Designing a minibinder against glycine cleavage system H protein

The target is glycine cleavage system H protein: MLAPPRTHEHSGATMPSPSTCRYTDSHEWFLPEGDTVKVGITQFAANELTDITFVGMKPAGTAVSSGSSLGEVESVKTTSDIYSVLAGTIVEINAAAANDPSLLNSDPFGKGWLVKLKVSDTTALTRLMDSATYDAKHPVD

The starting binder: PIDPEALYRRMRDAAENGASPAELRQIVADFRQLKKEITDSGFDLSKLLHGKAESLPPEERERYRRMLIEMLPNYAIIVRALQ

Predicted structure:
């Protein structure tokens, strides 16, 4: 009889989408952090794209309108635009994700973040899905 | 239809030696079109990348897998040169 596991060694099992984020039907997440909003893609989106091979965000300093593209993510299969529900300005791009796009597959809510936006009005976030609603619509498994 | 081996060589040469912005843009467009053509035909490039493209004979599977693996960093160099 095999010994029972003694630790919580956990490797990439399905995790709920973070409750601190708000979610879109196009699979972006938005996380307010002080006077900026961090943006990335969900685990569901990363799984649908499969192997992500290139991340190309518009440069810091770019002003974006609500609904405009922040840039592109490419996988072995396709290219997908990443959209912002918020009007604002890109103030930071994640160089680590640009240098290692597989971070979007392995850690989309952590190391795989894409941009930080400076935003004057975050009220649009209150109309987005919370994590429970998003995960019910887009189960990862 | 785009010839994958010809594009592989164009990408390698451009990444190693540089190319005009017009040629770099054309390589980007051709790579995106090739991925679309292959995907539209029903062939799964993700399976190829992971050595699981069982519709191909083993020698072809490994040959095209290696080509794809080499194309990806060269593509990234090319796109960054345009930014």
């Amino acid at each position: 009889m095999l010994a029972p596991p003694r630790t919580h060694e956990h490797s990439g099992a399905t995790m709920p989408s973070p409750s601190t984020c708000r979610y879109t039907d196009s699979h972006e997440w938005f996380l307010p952090e002080g006077d900026t909003v961090k943006v990335g893609i969900t685990q569901f989106a990363a799984n649908e794209l499969t192997d992500i091979t290139f991340v190309g965000m518009k440069p810091a300093g770019t002003a974006v309108s609500s609904g405009s593209s922040l840039g592109e993510v490419e996988s072995v299969k396709t290219t997908s635009d990443i959209y912002s529900v918020l009007a604002g300005t890109i103030v930071e791009i994640n160089a680590a994700a640009a240098n290692d796009p597989s971070l979007l597959n392995s850690d989309p809510f952590g190391k795989g973040w894409l941009v930080k936006l400076k935003v004057s009005d975050t009220t649009a976030l209150t109309r987005l899905m919370d994590s429970a609603t998003y995960d019910a619509k887009h189960p990862v498994d | 239809p785009i010839d994958p081996e010809a594009l592989y060589r164009r990408m390698r040469d451009a990444a190693e030696n540089g190319a005009s912005p017009a040629e770099l843009r054309q390589i980007v467009a051709d790579f995106r079109q090739l991925k679309k053509e292959i995907t539209d035909s029903g062939f799964d490039l993700s399976k190829l990348l992971h050595g699981k493209a069982e519709s191909l004979p083993p020698e072809e599977r490994e040959r095209y897998r290696r080509m794809l693996i080499e194309m990806l960093p060269n593509y990234a160099i090319i796109v960054r040169a345009l930014q």

All structures and binding effects described here are computed predictions that only experiments could confirm.

1. What does Lys35→Arg/Thr39→Val, in the binder's second helix, do to the starting design? Result: the candidate is expected to be a much stronger binder and becomes the running best. Arg35 keeps lysine's salt bridge to target Glu74, hydrogen bond to the Ser75 backbone and contact with Val76. Its broader tip offers more hydrogen-bond donors, and the side chain now also lies against target Lys77 and Thr78 and bonds to Thr79. Val39 rests on target Lys77, which threonine only grazed. Either replacement, or both, could account for the gain.

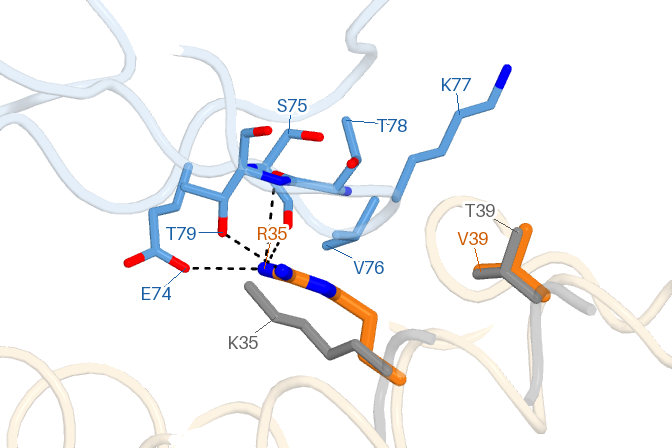
Lys35→Arg/Thr39→Val beside target Glu74 through Thr79, with old side chains gray, new ones orange and target residues blue. Each close-up shows one of several predicted models, with close polar atoms joined by dashes; the description keeps to bonds found in a majority of the models.

2. How does Leu72→Asn/Tyr75→Arg fare in the binder's fourth helix? Result: a far weaker binder is expected, and the running best stands. Leu72 lay against target Thr53, while Tyr75 touched and hydrogen-bonded to target Glu74. The candidate cannot be placed reliably on the target. Trading two largely nonpolar side chains for polar ones may remove useful packing, but their separate effects are unknown.

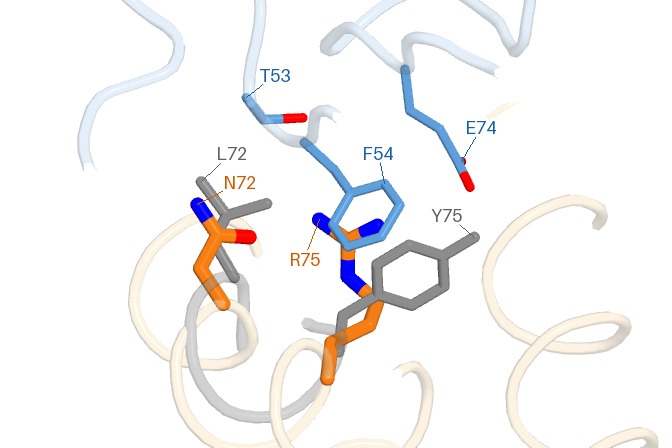
Leu72→Asn/Tyr75→Arg overlaid on the earlier pose, near target Thr53, Phe54 and Glu74.

3. What about Leu72→Phe/Ala76→Lys in the same helix? Result: this pair is expected to give a weaker binder and is set aside. Binder position 72 still meets target Thr53, and position 76 still meets target Phe54. The larger side chains may fit less comfortably, but the contacts themselves do not explain the decline.

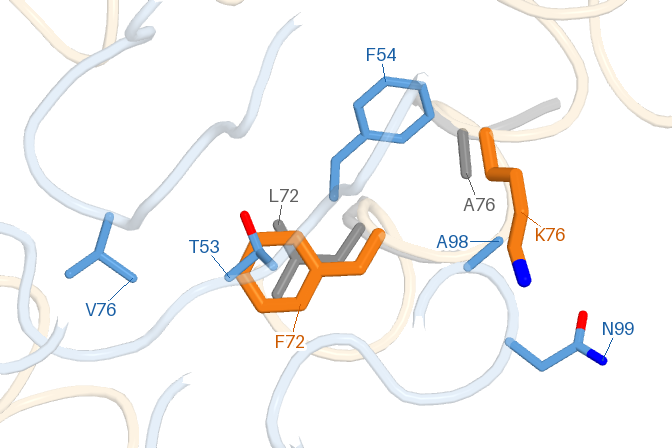
Leu72→Phe/Ala76→Lys with target Thr53, Phe54, Val76, Ala98 and Asn99.

4. What happens with Arg35→Tyr in the binder's second helix? Result: the candidate is expected to be a weaker binder, so arginine stays. The binder adopts a different pose, with Tyr35 against target Phe54 and Gly56 and hydrogen-bonded to the Met57 backbone. A neutral ring cannot form arginine's salt bridge, and its new contacts apparently do not make up for those it gives up along target Glu74 through Thr79.

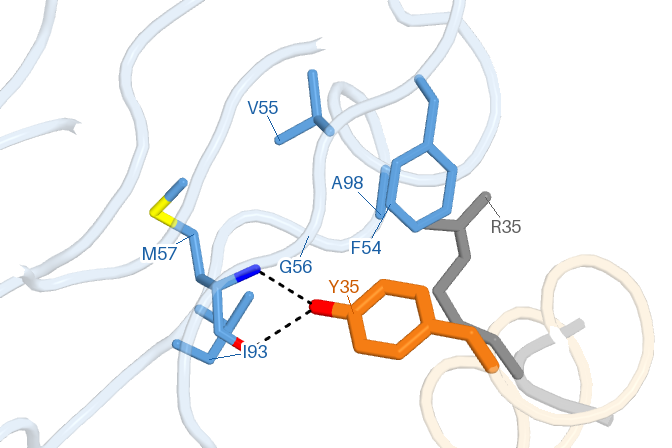
Arg35→Tyr, with the old binder overlaid on the new pose, near target Phe54, Gly56 and Met57.

5. How does the binder respond to Leu45→Trp/Gln83→Phe, in its third helix and at its C-terminus? Result: it is expected to be a much weaker binder, and neither replacement is kept. Trp45 touches target Val76 as leucine did, and Phe83 settles on target Gly56, which glutamine only brushed. Elsewhere, binder His50 loses its packing against target Asp51. The bulky tryptophan may displace the third helix, though this pair cannot show which replacement is responsible.

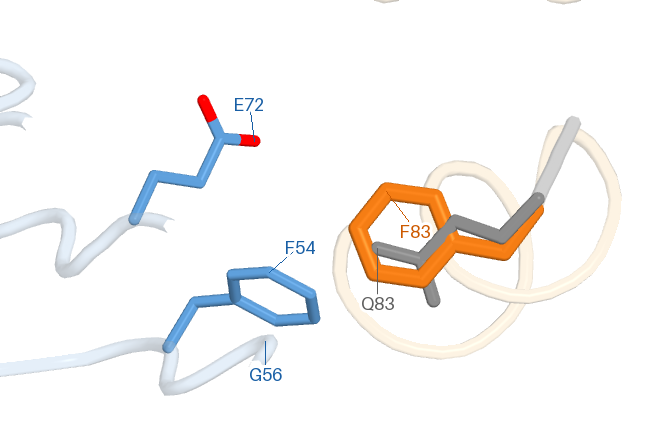
Gln83→Phe with target Phe54, Gly56 and Glu72.

6. What follows from Leu49→Ala in the binder's third helix? Result: the expectation is a far weaker binder, so Leu49 remains. Leucine lay against target Asp51, and with alanine no dependable binding arrangement emerges. A lone methyl group probably leaves that space unfilled. Even a charged target residue can offer a surface for a nonpolar side chain to rest on.

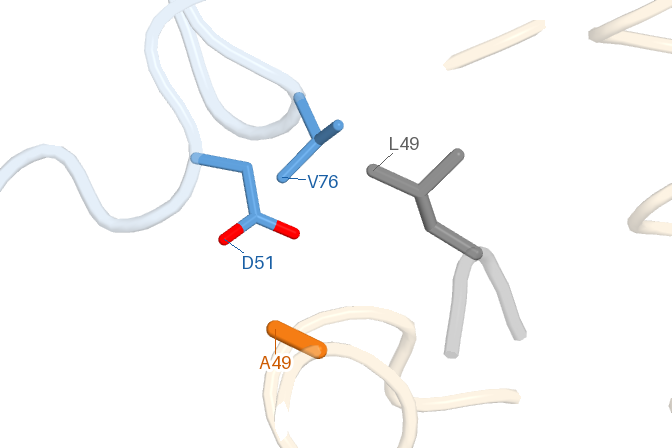
Leu49→Ala overlaid on the earlier pose, beside target Asp51 and Val76.

7. Where does Pro21→Val/Arg35→Lys, both in the binder's second helix, lead? Result: this candidate is expected to be a much weaker binder and is dropped. Neither residue at position 21 touches the target consistently. Lys35 holds on to target Glu74, Ser75 and Val76 but lacks arginine's contacts with Lys77, Thr78 and Thr79. That suggests positive charge alone is insufficient here, although replacing the proline could also affect the binder's fold.

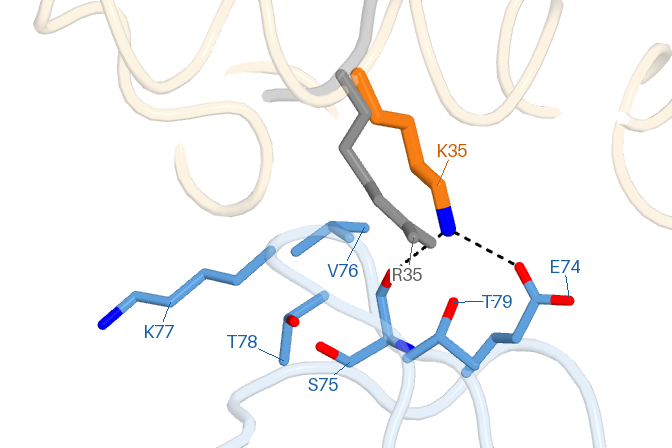
Arg35→Lys alongside target Glu74 through Thr79.

8. What is the effect of Ser46→Lys in the binder's third helix? Result: a much weaker binder is expected, and serine is retained. Ser46 hydrogen-bonded to target Asp51, whereas the lysine candidate has no trustworthy pose. Lysine could in principle pair with aspartate, but it may be too long for a place where a small hydroxyl already reaches its partner.

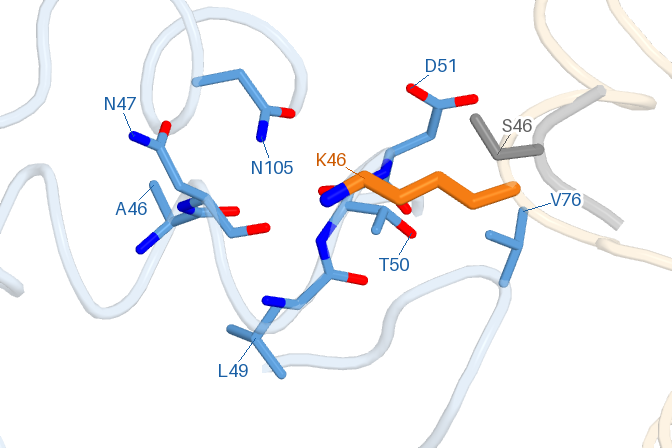
Ser46→Lys overlaid on the earlier pose, with target residues including Thr50, Asp51 and Val76.

9. How does Gln83→Met fare at the binder's C-terminus? Result: the candidate is expected to be a stronger binder, and Met83 joins the running best. Glutamine only skimmed target Phe54 and Gly56, while methionine sits against Gly56. A flexible, nonpolar chain plausibly suits the backbone surface that glycine leaves exposed. Phenylalanine also reached it in candidate 5, but a second replacement obscured its effect.

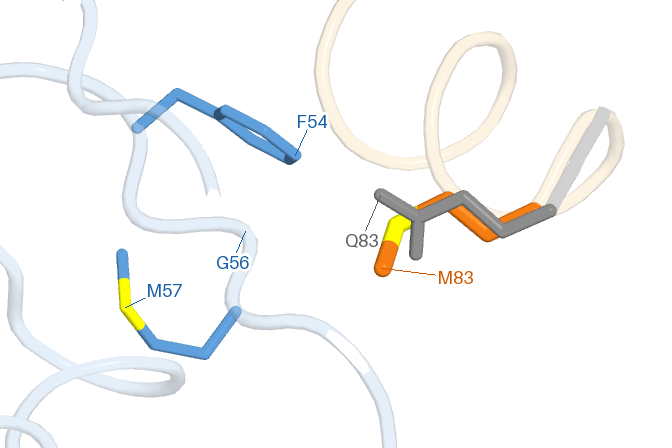
Gln83→Met near target Phe54, Gly56 and Met57.

10. What does Arg35→Asn do in the binder's second helix? Result: it is expected to make a far weaker binder, leaving the running best unchanged. In that design, Arg35 pairs with target Glu74 and bonds to Thr79 and the backbones of Ser75 and Thr78. With asparagine, the binder's placement becomes uncertain. The amide can form hydrogen bonds, but it has no charge and probably too little reach for this network.

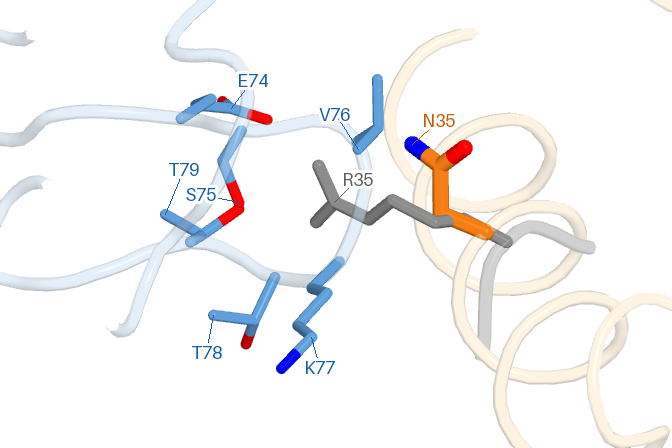
Arg35→Asn overlaid on the earlier pose, along target Glu74 through Thr79.

11. And Arg32→Lys, one turn earlier in that helix? Result: a weaker binder is expected, so Arg32 is kept. Arginine forms salt bridges with both Glu72 and Glu74 of the target, while lysine keeps only the one to Glu74. The charge is the same, so the difference likely lies in how arginine's wide guanidinium group spans neighboring carboxylates.

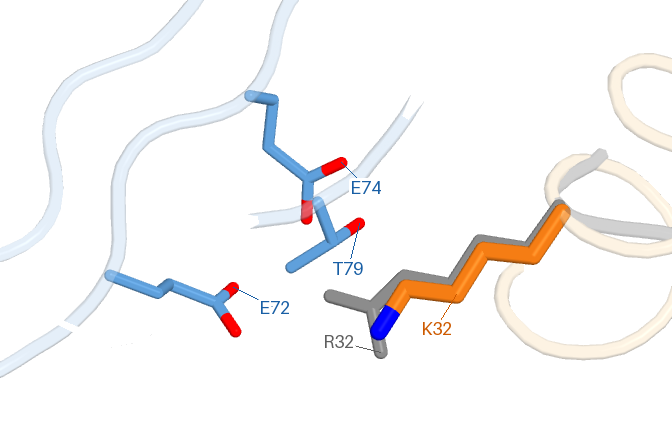
Arg32→Lys with target Glu72, Glu74 and Thr79.

12. What comes of Ala76→Gly in the binder's fourth helix? Result: the candidate is expected to be about as strong a binder as the running best, which keeps its alanine. The methyl group rested on target Phe54, and glycine hardly reaches that ring. This small contact seems to contribute little.

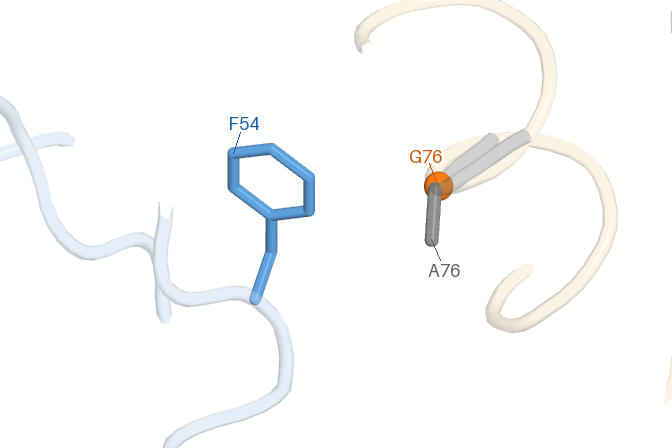
Ala76→Gly beside target Phe54.

13. How does Arg32→His/Arg80→Trp, across the binder's second and fourth helices, turn out? Result: the pair is expected to yield a much weaker binder and is not carried forward. Arg32 bridged target Glu72 and Glu74, while Arg80 lay on target Phe54 and bonded to the backbones of Val55 and Ala98. No reliable pose is found for the candidate. Both replacements give up charge and hydrogen-bond donors, so either could be costly.

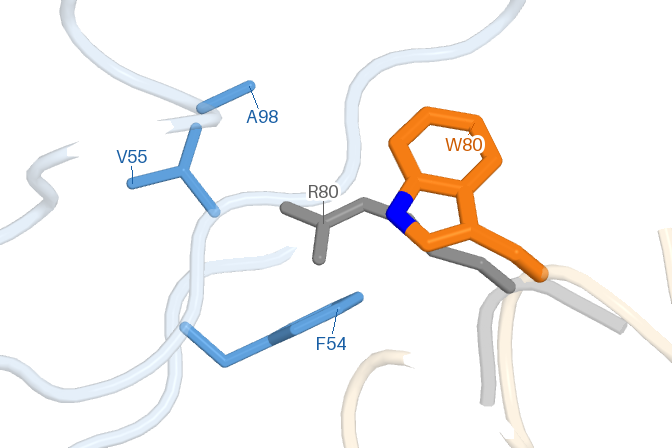
Arg80→Trp overlaid on the earlier pose, near target Phe54, Val55 and Ala98.

14. What happens with Val79→Arg in the binder's fourth helix? Result: a stronger binder is expected, and this candidate becomes the running best. Arg79 preserves valine's contact with target Phe54 and adds salt bridges to target Glu72 and Glu74. Its hydrocarbon stem appears to take over the packing while its charged tip reaches the acidic patch.

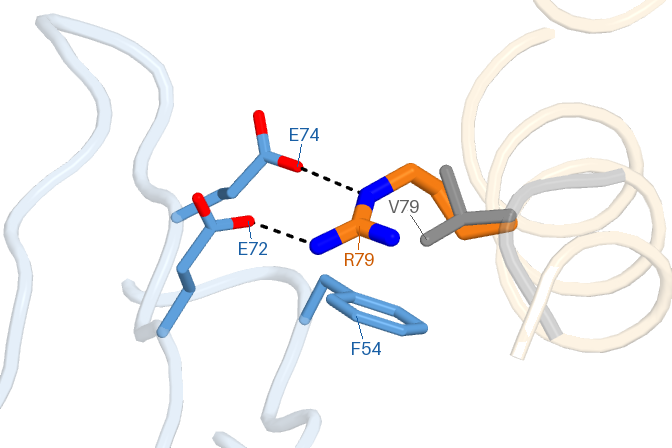
Val79→Arg with target Phe54, Glu72 and Glu74.

15. What about Arg35→His in the binder's second helix? Result: the candidate is expected to be a far weaker binder and is discarded. Arginine's network shrinks to contact with target Val76 and a hydrogen bond to that residue's backbone. Binder Val39, Leu45 and Arg80 also lose their packing against target Lys77, Val76 and Phe54, respectively. The short, mostly neutral histidine seems to loosen the interface well beyond its own position.

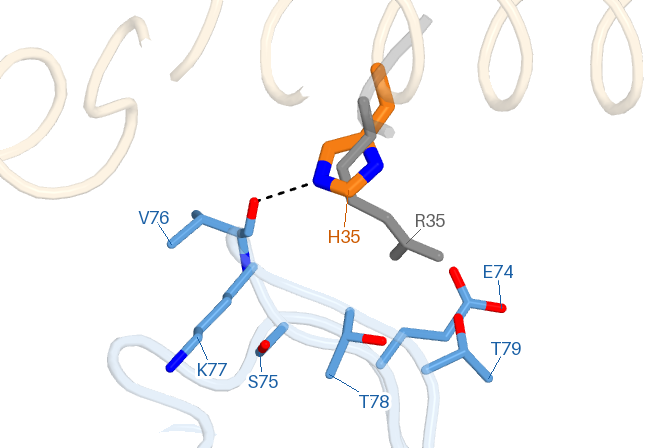
Arg35→His next to target Glu74 through Thr79.

16. What does Val39→Ser/Arg79→Val do in the binder's second and fourth helices? Result: a much weaker binder is expected, and the running best holds. Ser39 scarcely meets target Lys77, where valine made close contact. Val79 still touches target Phe54 but cannot form the salt bridges to Glu72 and Glu74, and a new contact between binder Ser46 and target Thr50 does not compensate. The loss exceeds the gain in candidate 14, suggesting that Val39 also contributes.

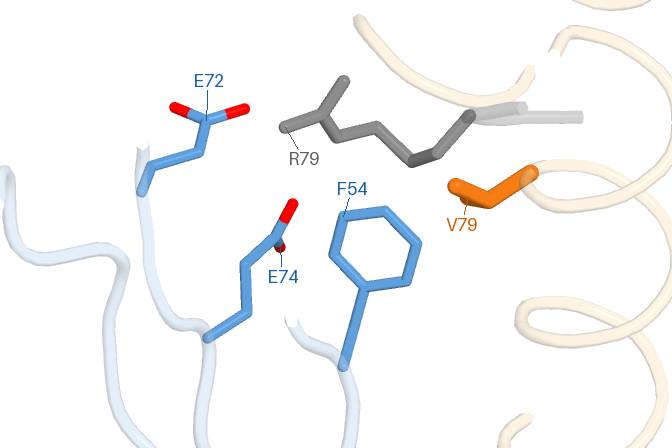
Arg79→Val with target Phe54, Glu72 and Glu74.

The best design overall is candidate 14, which carries Lys35→Arg/Thr39→Val/Val79→Arg/Gln83→Met. Its interface is predicted with confidence, and it is expected to be a much stronger binder than the starting design.

Its sequence: PIDPEALYRRMRDAAENGASPAELRQIVADFRQLRKEIVDSGFDLSKLLHGKAESLPPEERERYRRMLIEMLPNYAIIRRALM

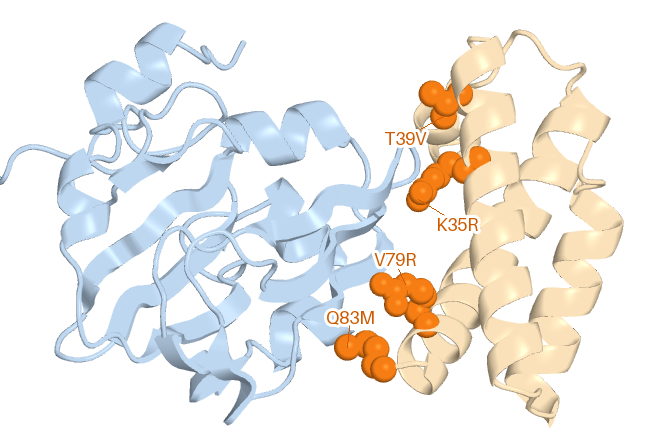
The whole final complex, with the target pale blue, the binder pale orange and side chains that differ from the start shown as orange spheres.

For this target, the predictions favor arginine at binder positions 32, 35 and 79. Arg32 and Arg79 each pair with target Glu72 and Glu74, while Arg35 runs along the target from Glu74 to Thr79. Shape seems to matter as well as charge, since lysine makes only some of these contacts at positions 32 and 35.

Around these arginines, the predictions favor nonpolar side chains of moderate size: binder Leu49 against target Asp51, Met83 against target Gly56 and probably Val39 against target Lys77. A small hydrogen-bonding residue suits binder position 46, which shares target Asp51 with binder His50. Binder Leu45, Leu72, Tyr75 and Arg80 are reasonable to keep, though each was replaced only as part of a pair, and position 76 accepts alanine or glycine.

The changes to avoid, by these predictions, are tyrosine, asparagine or histidine at binder position 35, lysine at 32 or 46, and trimming Leu49 to alanine. Added bulk at binder positions 45, 72 and 76 also calls for caution, although that evidence comes only from paired replacements.